# Mutations in an antibody Fv against a Pontibacillus GK1464-like domain-containing protein

Target sequence: MEYISVETILNDFKESLSVLIKQYNLAEASIYEEEGEGDTYYIGYTVLKGGKTYHIHMPFEKNDEDHLALGKPEWTIQAEEGEYKGYESLDQVFEKINEMNE

Starting Fv: VH: QVQLVQSGAEVRKPGASTKVSCKASGYTSDLYNIHWVRQAPGQGLEWMGIIHPGNDEATYAQKLQGRVTMTRDTSTSTVYMELSSLRSEDTAVYYCARSFFFDLPRFDPFDYWGQGTLVTVSS VL: QSVLTQPSSVSGTPGQRVTISCSGSSSNIGGNYVNWYQQLPGTAPKLLIYGDDLRPSGVPDRFSGSKSGTSASLAISGLQSEDEADYYCAAVDDIDDTPVFGGGTKLTVL

Co-folded model of the target and the binder:
């Protein structure tokens, strides 16, 4: 398990923003990050689709030096009506988001 | 800084095997696939295969199936490509390159490449 | 034979605009994103264009990509002598869900 600085991981996510917008036809997207309970840290995207805002993110574990290691490689969708967990790909994430916008 | 550093050049005889390493640093290696691409002298790029993060799952080019094996050592952030039953036409520069793992395989830009490893197969 | 077809060579003079074509099929360029790579002599390839028309950080805006149907094009404006290199297009091919490359185009700056 390799710990990498938060800044490095955020840059990795930032470099994919333009492709994410294009591939999933999003109105806009930005980086999402949130400190969780204990050492848990969440990174992903805030996306706007169909006039609604969604936070999609993955879990990381933070150490004492603000470095992160990837947790379970699963996406969580945080929507107005609740959280939806266990998505193994962005295709699955956006399939669910599209259902919620129909 | 993202780096992919490959092992040094090799000379092999026909029928032998070669194993090339690719060590990753400066990024979250568990978020990226590693591809192998080769280039014969004076020729274009040929995709050889991909190894995915975390589970040693690999997919190989059809023409190389049965001769190529890709493995990952996550503790050292190192990927290996082994090519067996070498022939003279396997003489090439072998590159590793990374791609983001989220949206396989419809979108696979290789944003960083190793420096290349020359493997020469001669009698 | 490469799945994606590129001209073997293209030439231009400093300051001009050149284009490099890449022809494919509905199973690759027609349904999937096109990436372009620059390979300077004696070096590894470098990502130049991704997602049909996006530029990575550090690539000048005089490089641009476009796609129409099953064909893609790389354009280089304000041509400079350091642009002399081999250029490759690439896309995933749906037949086996693997990347395929064009045969490469040698750009000569006269």
């Amino acid at each position: 398990m390799e710990y990498i600085s938060v800044e490095t991981i955020l840059n990795d996510f930032k470099e994919s923003l333009s492709v994410l917008i294009k591939q999933y036809n999003l109105a806009e997207a930005s980086i999402y990050e949130e400190e969780g309970e204990g050492d848990t840290y969440y990174i992903g995207y805030t996306v706007l689709k169909g006039g609604k805002t969604y936070h999609i993110h993955m879990p990381f574990e933070k150490n004492d030096e603000d470095h992160l290691a990837l947790g379970k490689p699963e996406w969580t969708i945080q929507a107005e009506e609740g959280e939806y967990k266990g998505y193994e790909s962005l295709d699955q994430v956006f399939e669910k988001i599209n259902e919620m916008n129909e | 800084q993202v780096q992919l550093v490959q092992s040094g050049a090799e000379v092999r005889k026909p029928g032998a095997s070669t194993k090339v390493s690719c060590k990753a640093s400066g990024y979250t290696s568990d978020l990226y696939n590693i591809h192998w691409v080769r280039q014969a002298p004076g020729q274009g790029l040929e995709w050889m295969g991909i190894i995915h993060p975390g589970n040693d799952e690999a997919t190989y080019a059809q023409k190389l199936q049965g001769r190529v094996t890709m493995t990952r050592d996550t503790s050292t952030s190192t990927v290996y490509m082994e090519l067996s039953s070498l022939r003279s036409e396997d003489t090439a520069v072998y590159y590793c390159a990374r791609s983001f793992f989220f949206d396989l395989p419809r979108f696979d830009p290789f944003d960083y490449w190793g420096q290349g490893t020359l493997v020469t197969v001669s009698s | 034979q490469s799945v994606l077809t590129q001209p073997s060579s293209v030439s231009g003079t400093p300051g001009q605009r050149v284009t490099i074509s890449c022809s494919g099929s509905s199973s690759n360029i027609g349904g999937n994103y096109v990436n372009w790579y620059q390979q300077l002599p004696g070096t590894a390839p470098k990502l130049l264009i991704y997602g049909d028309d996006l530029r990575p950080s550090g690539v000048p805006d005089r490089f641009s990509g476009s796609k129409s149907g099953t064909s893609a094009s790389l354009a280089i404006s304000g041509l400079q002598s350091e642009d002399e290199a081999d250029y490759y297009c690439a896309a995933v091919d749906d037949i086996d869900d693997t990347p395929v490359f064009g045969g490469g185009t040698k750009l000569t700056v006269l």

The site on this GK1464-like protein was mostly helical. At the start, heavy-chain Phe102 in CDR-H3 lay against a hydrophobic patch formed by target Phe13, Met58 and Trp75, while CDR-H1 hydrogen-bonded to target Asp12. Light-chain residues covered target Ser18, Val19 and Lys22.

All structures and binding changes described here were computational predictions, not observations. Residues are numbered sequentially along each chain. Each design was made from, and compared with, the best so far, called the template.

Design 1. The binder with heavy-chain Asp103→Ser and light-chain Tyr33→Asp/Tyr50→Phe was a comparable predicted hit to the template, which stayed in place. Ser103 removed a negative charge near target Asp91, and Phe50 still packed against target Val19, but Asp33 gave up packing on target Lys22. A gain and a loss may have cancelled.

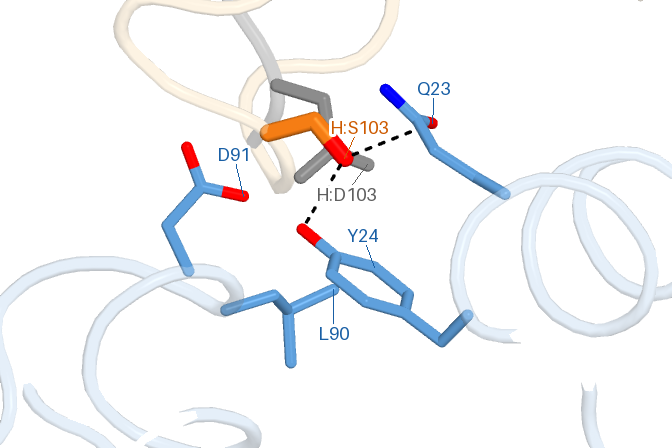
Heavy-chain Asp103→Ser near target Leu90 and Asp91, with the old side chain gray, the new one orange and target residues blue. Only one of the repeated predictions is pictured each time, with dashes for its possible hydrogen bonds; only those that persist from model to model count as bonds in the text.

Design 2. Heavy-chain Phe100→Ser/Phe102→Arg/Asp103→Ser impaired predicted binding and was dropped. None of the new side chains held a steady target contact. Since Ser103 had been tolerated in design 1, a likelier cause was exchanging the Phe102 ring for a charge unsuited to target Phe13, Met58 and Trp75.

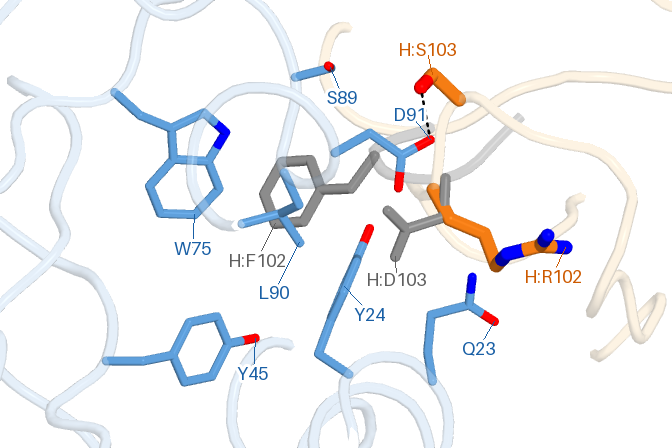
Heavy-chain Phe102→Arg/Asp103→Ser with target Tyr45, Trp75 and Asp91.

Design 3. Light-chain Tyr33→Phe/Leu54→Asp appeared beneficial to modelled binding, and this design became the template. The pose shifted, and Phe33 lay across target Val19, Lys22 and Gln23, where tyrosine had packed only against Lys22. Leu54 had rested on target Ser18; Asp54 hydrogen-bonded to it and formed a salt bridge with Lys22. Either the wider packing or the polar complementarity could have been responsible.

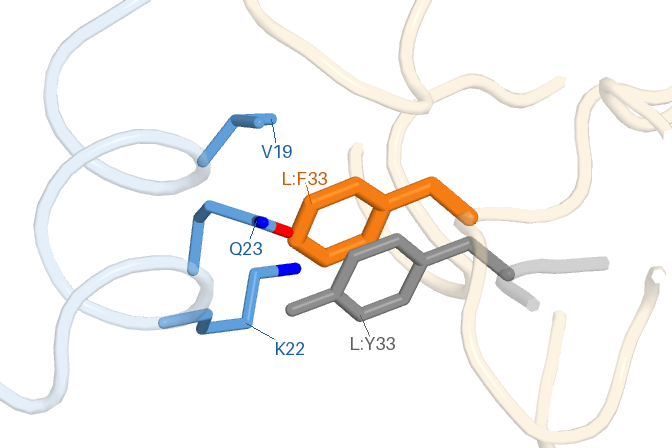
Light-chain Tyr33→Phe with target Val19, Lys22 and Gln23.

Design 4. With heavy-chain Tyr27→Asp/Phe107→Asn, affinity was predicted to rise, and both mutations were carried forward. Tyr27 had made no stable contact, whereas Asp27 hydrogen-bonded to target Ser5 and Thr8, whose hydroxyls suit a carboxylate. The smaller Asn107 preserved the contact Phe107 had made with target Val19. The two contributions were not separated.

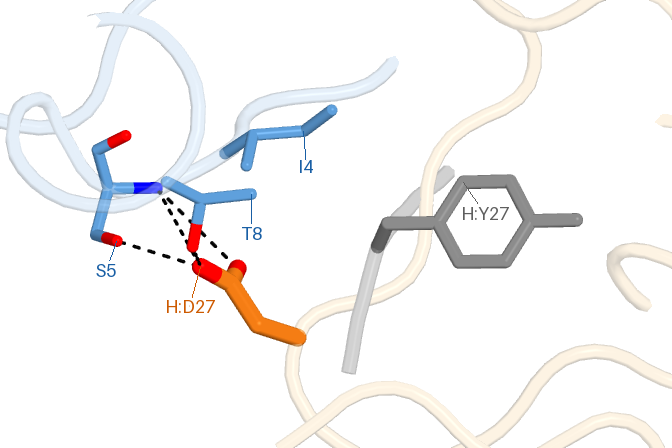
Heavy-chain Tyr27→Asp with target Ile4, Ser5 and Thr8, the old binder overlaid on the new pose.

Design 5. The binder with heavy-chain Phe101→Ile and light-chain Gly51→Leu was a weaker predicted hit and was set aside. Phe101 had packed against target Ile9, Asp12, Phe13 and Phe60; in a shifted pose, Ile101 met Ser16 and Val19 instead. Leu51 kept the backbone hydrogen bond to target Lys22 and added packing, but heavy-chain Asp27 lost its hydrogen bonds. The rearrangement apparently cost more than it returned.

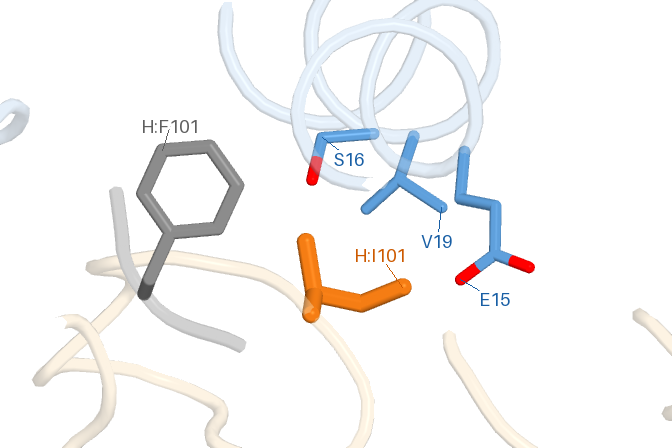
Heavy-chain Phe101→Ile with target Glu15, Ser16 and Val19, the old binder overlaid on the new pose.

Design 6. Heavy-chain Arg106→Tyr with light-chain Tyr50→Ile impaired computed binding and was not kept. Tyr106 retained contact with target Gln23 and added a hydrogen bond to target Asp91. However, the framework residue Tyr50 had covered target Val19 and hydrogen-bonded to the Glu15 backbone, and the shorter isoleucine did neither. That loss may have dominated.

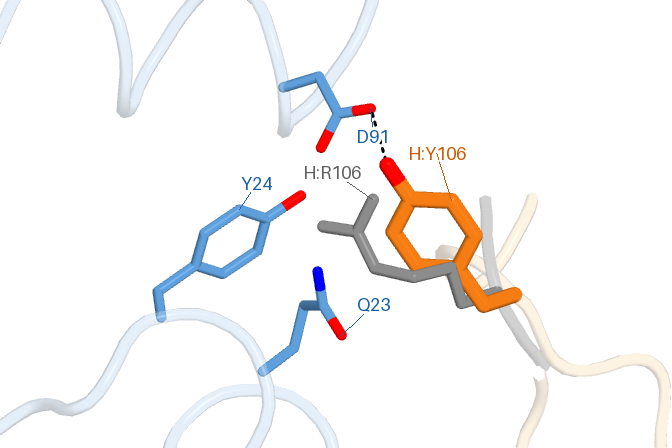
Heavy-chain Arg106→Tyr with target Gln23, Tyr24 and Asp91.

Design 7. Heavy-chain Arg106→Val with light-chain Asp54→Thr appeared strongly detrimental to predicted binding, leaving the template unchanged. Val106 only grazed target Gln23. The neutral Thr54 lost both the hydrogen bond to target Ser18 and the salt bridge with target Lys22. Together with design 3, this suggested that the carboxylate mattered.

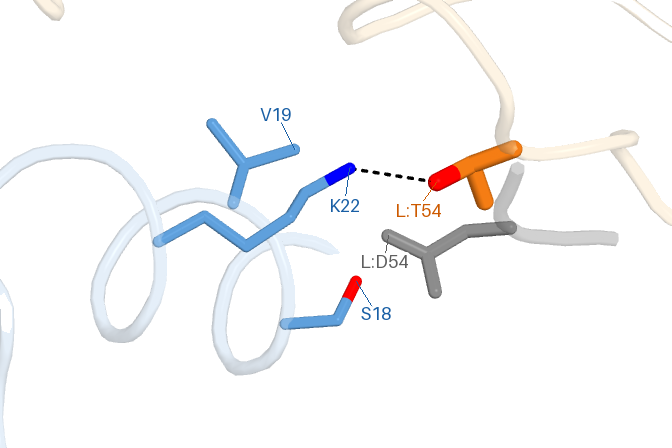
Light-chain Asp54→Thr with target Ser18, Val19 and Lys22.

Design 8. With heavy-chain Arg106→Gln and light-chain Tyr50→Asn, affinity was expected to fall, and the pair was discarded. Gln106 gained a hydrogen bond to target Gln23, but Asn50 scarcely reached target Glu15 and Val19. As in design 6, a new polar contact seemed unable to compensate for the missing ring.

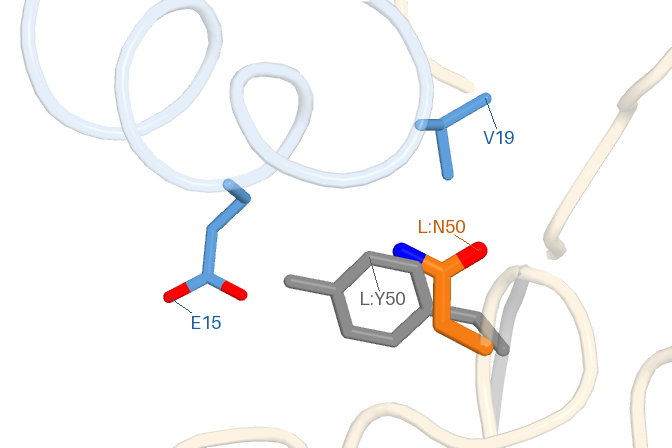
Light-chain Tyr50→Asn with target Glu15 and Val19.

Design 9. The binder with heavy-chain Leu31→Phe and light-chain Phe33→Tyr was a far weaker predicted hit and was not retained. Phe31 added target Ile9 and Ala69 to the leucine's contacts with Ile4 and Leu70, and Tyr33 added hydrogen bonds to the target backbone at Lys22 and Gln23. These gains did not explain the result. Losses elsewhere may have contributed, including a salt bridge between heavy-chain Arg98 and target Asp12.

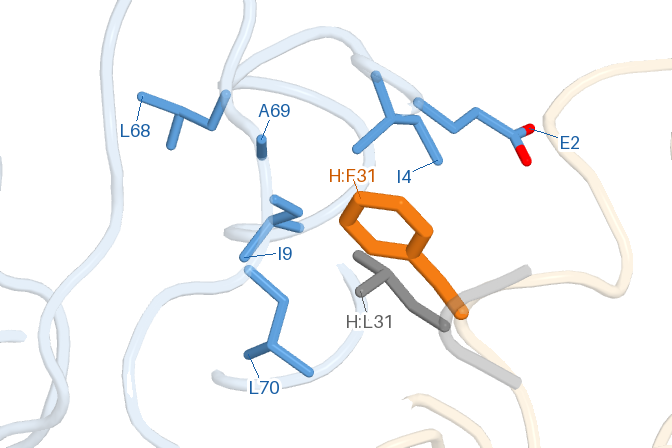
Heavy-chain Leu31→Phe with target Ile4, Ile9, Ala69 and Leu70.

Design 10. Heavy-chain Asp111→Arg with light-chain Asp53→Thr hardly moved predicted binding, so the template stood. Arg111 replaced a like-charge approach to target Asp12 with a salt bridge to target Glu15. Possibly offsetting this, Thr53 surrendered a salt bridge with target Lys22, and heavy-chain Asp27 disengaged from target Ser5 and Thr8.

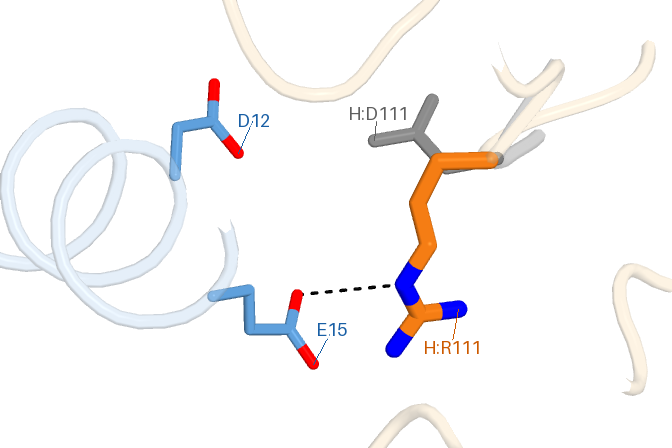
Heavy-chain Asp111→Arg with target Asp12 and Glu15.

Design 11. Heavy-chain Asp103→Glu/Arg106→Tyr with light-chain Phe33→Tyr appeared severely detrimental to modelled binding and was rejected. The replaced residues had contacted target Ser89, Gln23, Val19 and Lys22 among them. The variant could not be placed reliably on the target, so its contacts offered no explanation.

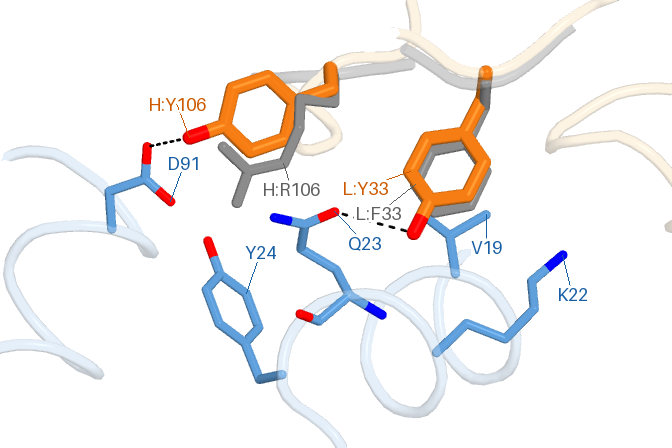
Light-chain Phe33→Tyr and heavy-chain Arg106→Tyr with target Val19, Lys22, Gln23 and Asp91.

Design 12. With heavy-chain Phe101→Lys/Phe102→Ala and light-chain Tyr50→Lys, predicted affinity fell, and the template was kept. Lys101 lost the ring's largely hydrophobic contacts, although Ala102 still touched target Phe13 and reached Trp75. Lys50 formed a salt bridge with target Glu15 but left Val19. The charge pair was probably a poor exchange for the aromatic packing.

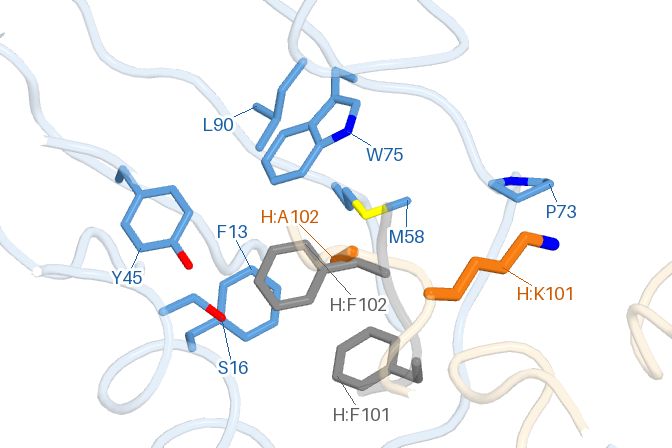
Heavy-chain Phe101→Lys/Phe102→Ala with target Phe13, Pro73 and Trp75.

Design 13. The binder with heavy-chain Leu31→His/Arg106→Tyr and light-chain Phe33→Tyr was a much weaker predicted hit and was dropped. No dependable pose emerged, leaving the fate of the old contacts around target Ile4, Leu70 and Gln23 unknown. Designs 9 and 11 also contained Tyr33, which cast suspicion on its hydroxyl, although that mutation was never made alone.

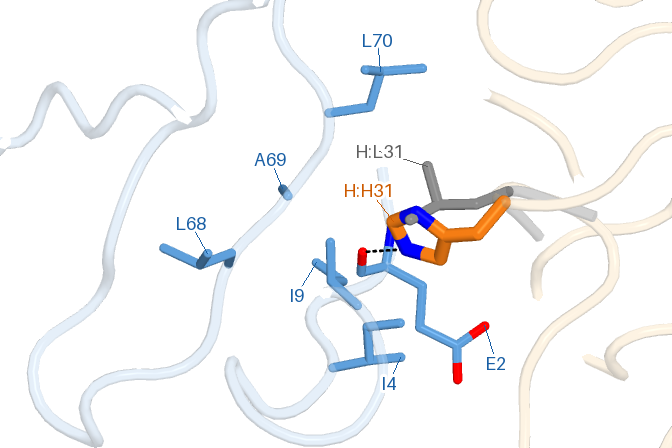
Heavy-chain Leu31→His with target Ile4, Ile9 and Leu70.

Design 14. Heavy-chain Asp27→Asn/Arg106→Gly left computed binding about the same and was not adopted. Asn27 lost the hydrogen bonds to target Ser5 and Thr8, and Gly106 lost contact with target Gln23. The contacts did not account for this tolerance, which suggested that neither original side chain was essential.

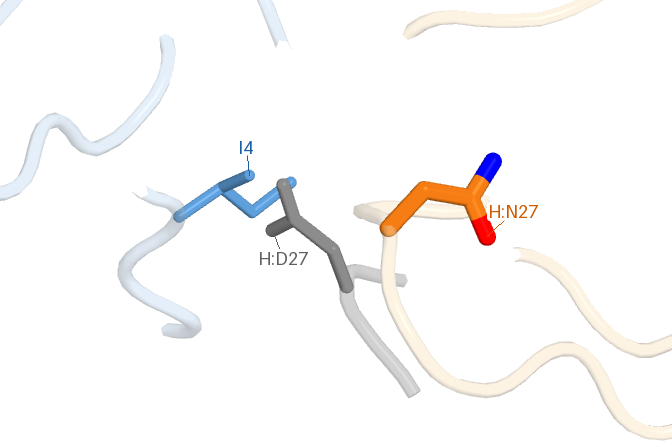
Heavy-chain Asp27→Asn with target Ile4, the old binder overlaid on the new pose.

Design 15. Heavy-chain Phe100→Met/Asp103→Asn/Pro109→Val appeared beneficial to predicted binding and gave the new template. The flexible Met100 packed against target Glu15, which Phe100 had only brushed. Asp103 had rested on target Ser89, whereas Asn103 hydrogen-bonded to target Tyr45 and packed against Trp75; a neutral amide plausibly suited these aromatic surroundings better. Val109, like the proline, made no steady contact, but may have altered the loop's shape.

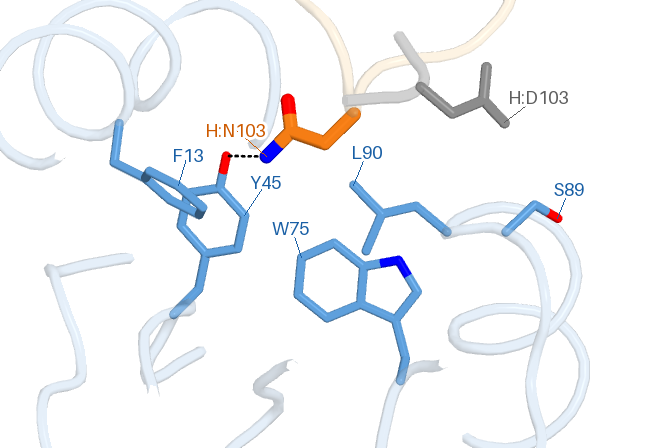
Heavy-chain Asp103→Asn with target Tyr45, Trp75 and Ser89.

Design 16. With heavy-chain Phe102→Val and light-chain Tyr50→Arg, affinity was predicted to fall sharply, and neither mutation was kept. Val102 lost the ring's packing against target Ile9 and Phe13. Arg50 traded contact with target Val19 for a salt bridge to Glu15, and heavy-chain Asn103 lost its bond to target Tyr45. Again, a charge pair did not seem to replace aromatic contact.

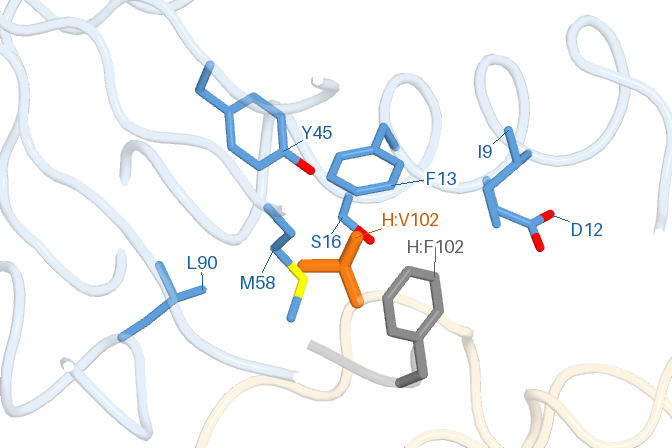
Heavy-chain Phe102→Val with target Ile9, Phe13 and Met58.

Design 15 was the best overall, with a confidently modelled interface and far better predicted binding than the start. It carried heavy-chain Tyr27→Asp/Phe100→Met/Asp103→Asn/Phe107→Asn/Pro109→Val and light-chain Tyr33→Phe/Leu54→Asp.

Final Fv: VH: QVQLVQSGAEVRKPGASTKVSCKASGDTSDLYNIHWVRQAPGQGLEWMGIIHPGNDEATYAQKLQGRVTMTRDTSTSTVYMELSSLRSEDTAVYYCARSMFFNLPRNDVFDYWGQGTLVTVSS VL: QSVLTQPSSVSGTPGQRVTISCSGSSSNIGGNFVNWYQQLPGTAPKLLIYGDDDRPSGVPDRFSGSKSGTSASLAISGLQSEDEADYYCAAVDDIDDTPVFGGGTKLTVL

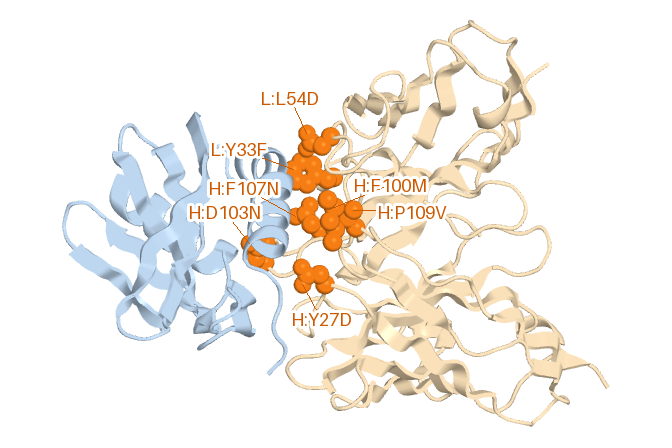
The final complex, with the target pale blue, the binder pale orange and side chains differing from the start as orange spheres.

Because every design combined mutations, preferences at single positions remained inferences. The predictions favored a hydrophobic center: heavy-chain Phe102 against target Ile9 and Phe13, heavy-chain Phe101 and Leu104 against target Ser16 and Val19, and light-chain Phe33 and an aromatic ring at light-chain position 50 also on Val19. Around it, they favored an acid at light-chain position 54 for target Ser18 and Lys22, and neutral amides at heavy-chain positions 103 and 107 for target Tyr45 and Gln23. Heavy-chain Asp27 and Arg106 made polar contacts but had seemed replaceable in an earlier template.

The predictions disfavored designs with smaller or charged residues at heavy-chain positions 101 and 102, a non-aromatic residue at light-chain position 50, or tyrosine restored at light-chain position 33, even when those designs gained a hydrogen bond or salt bridge.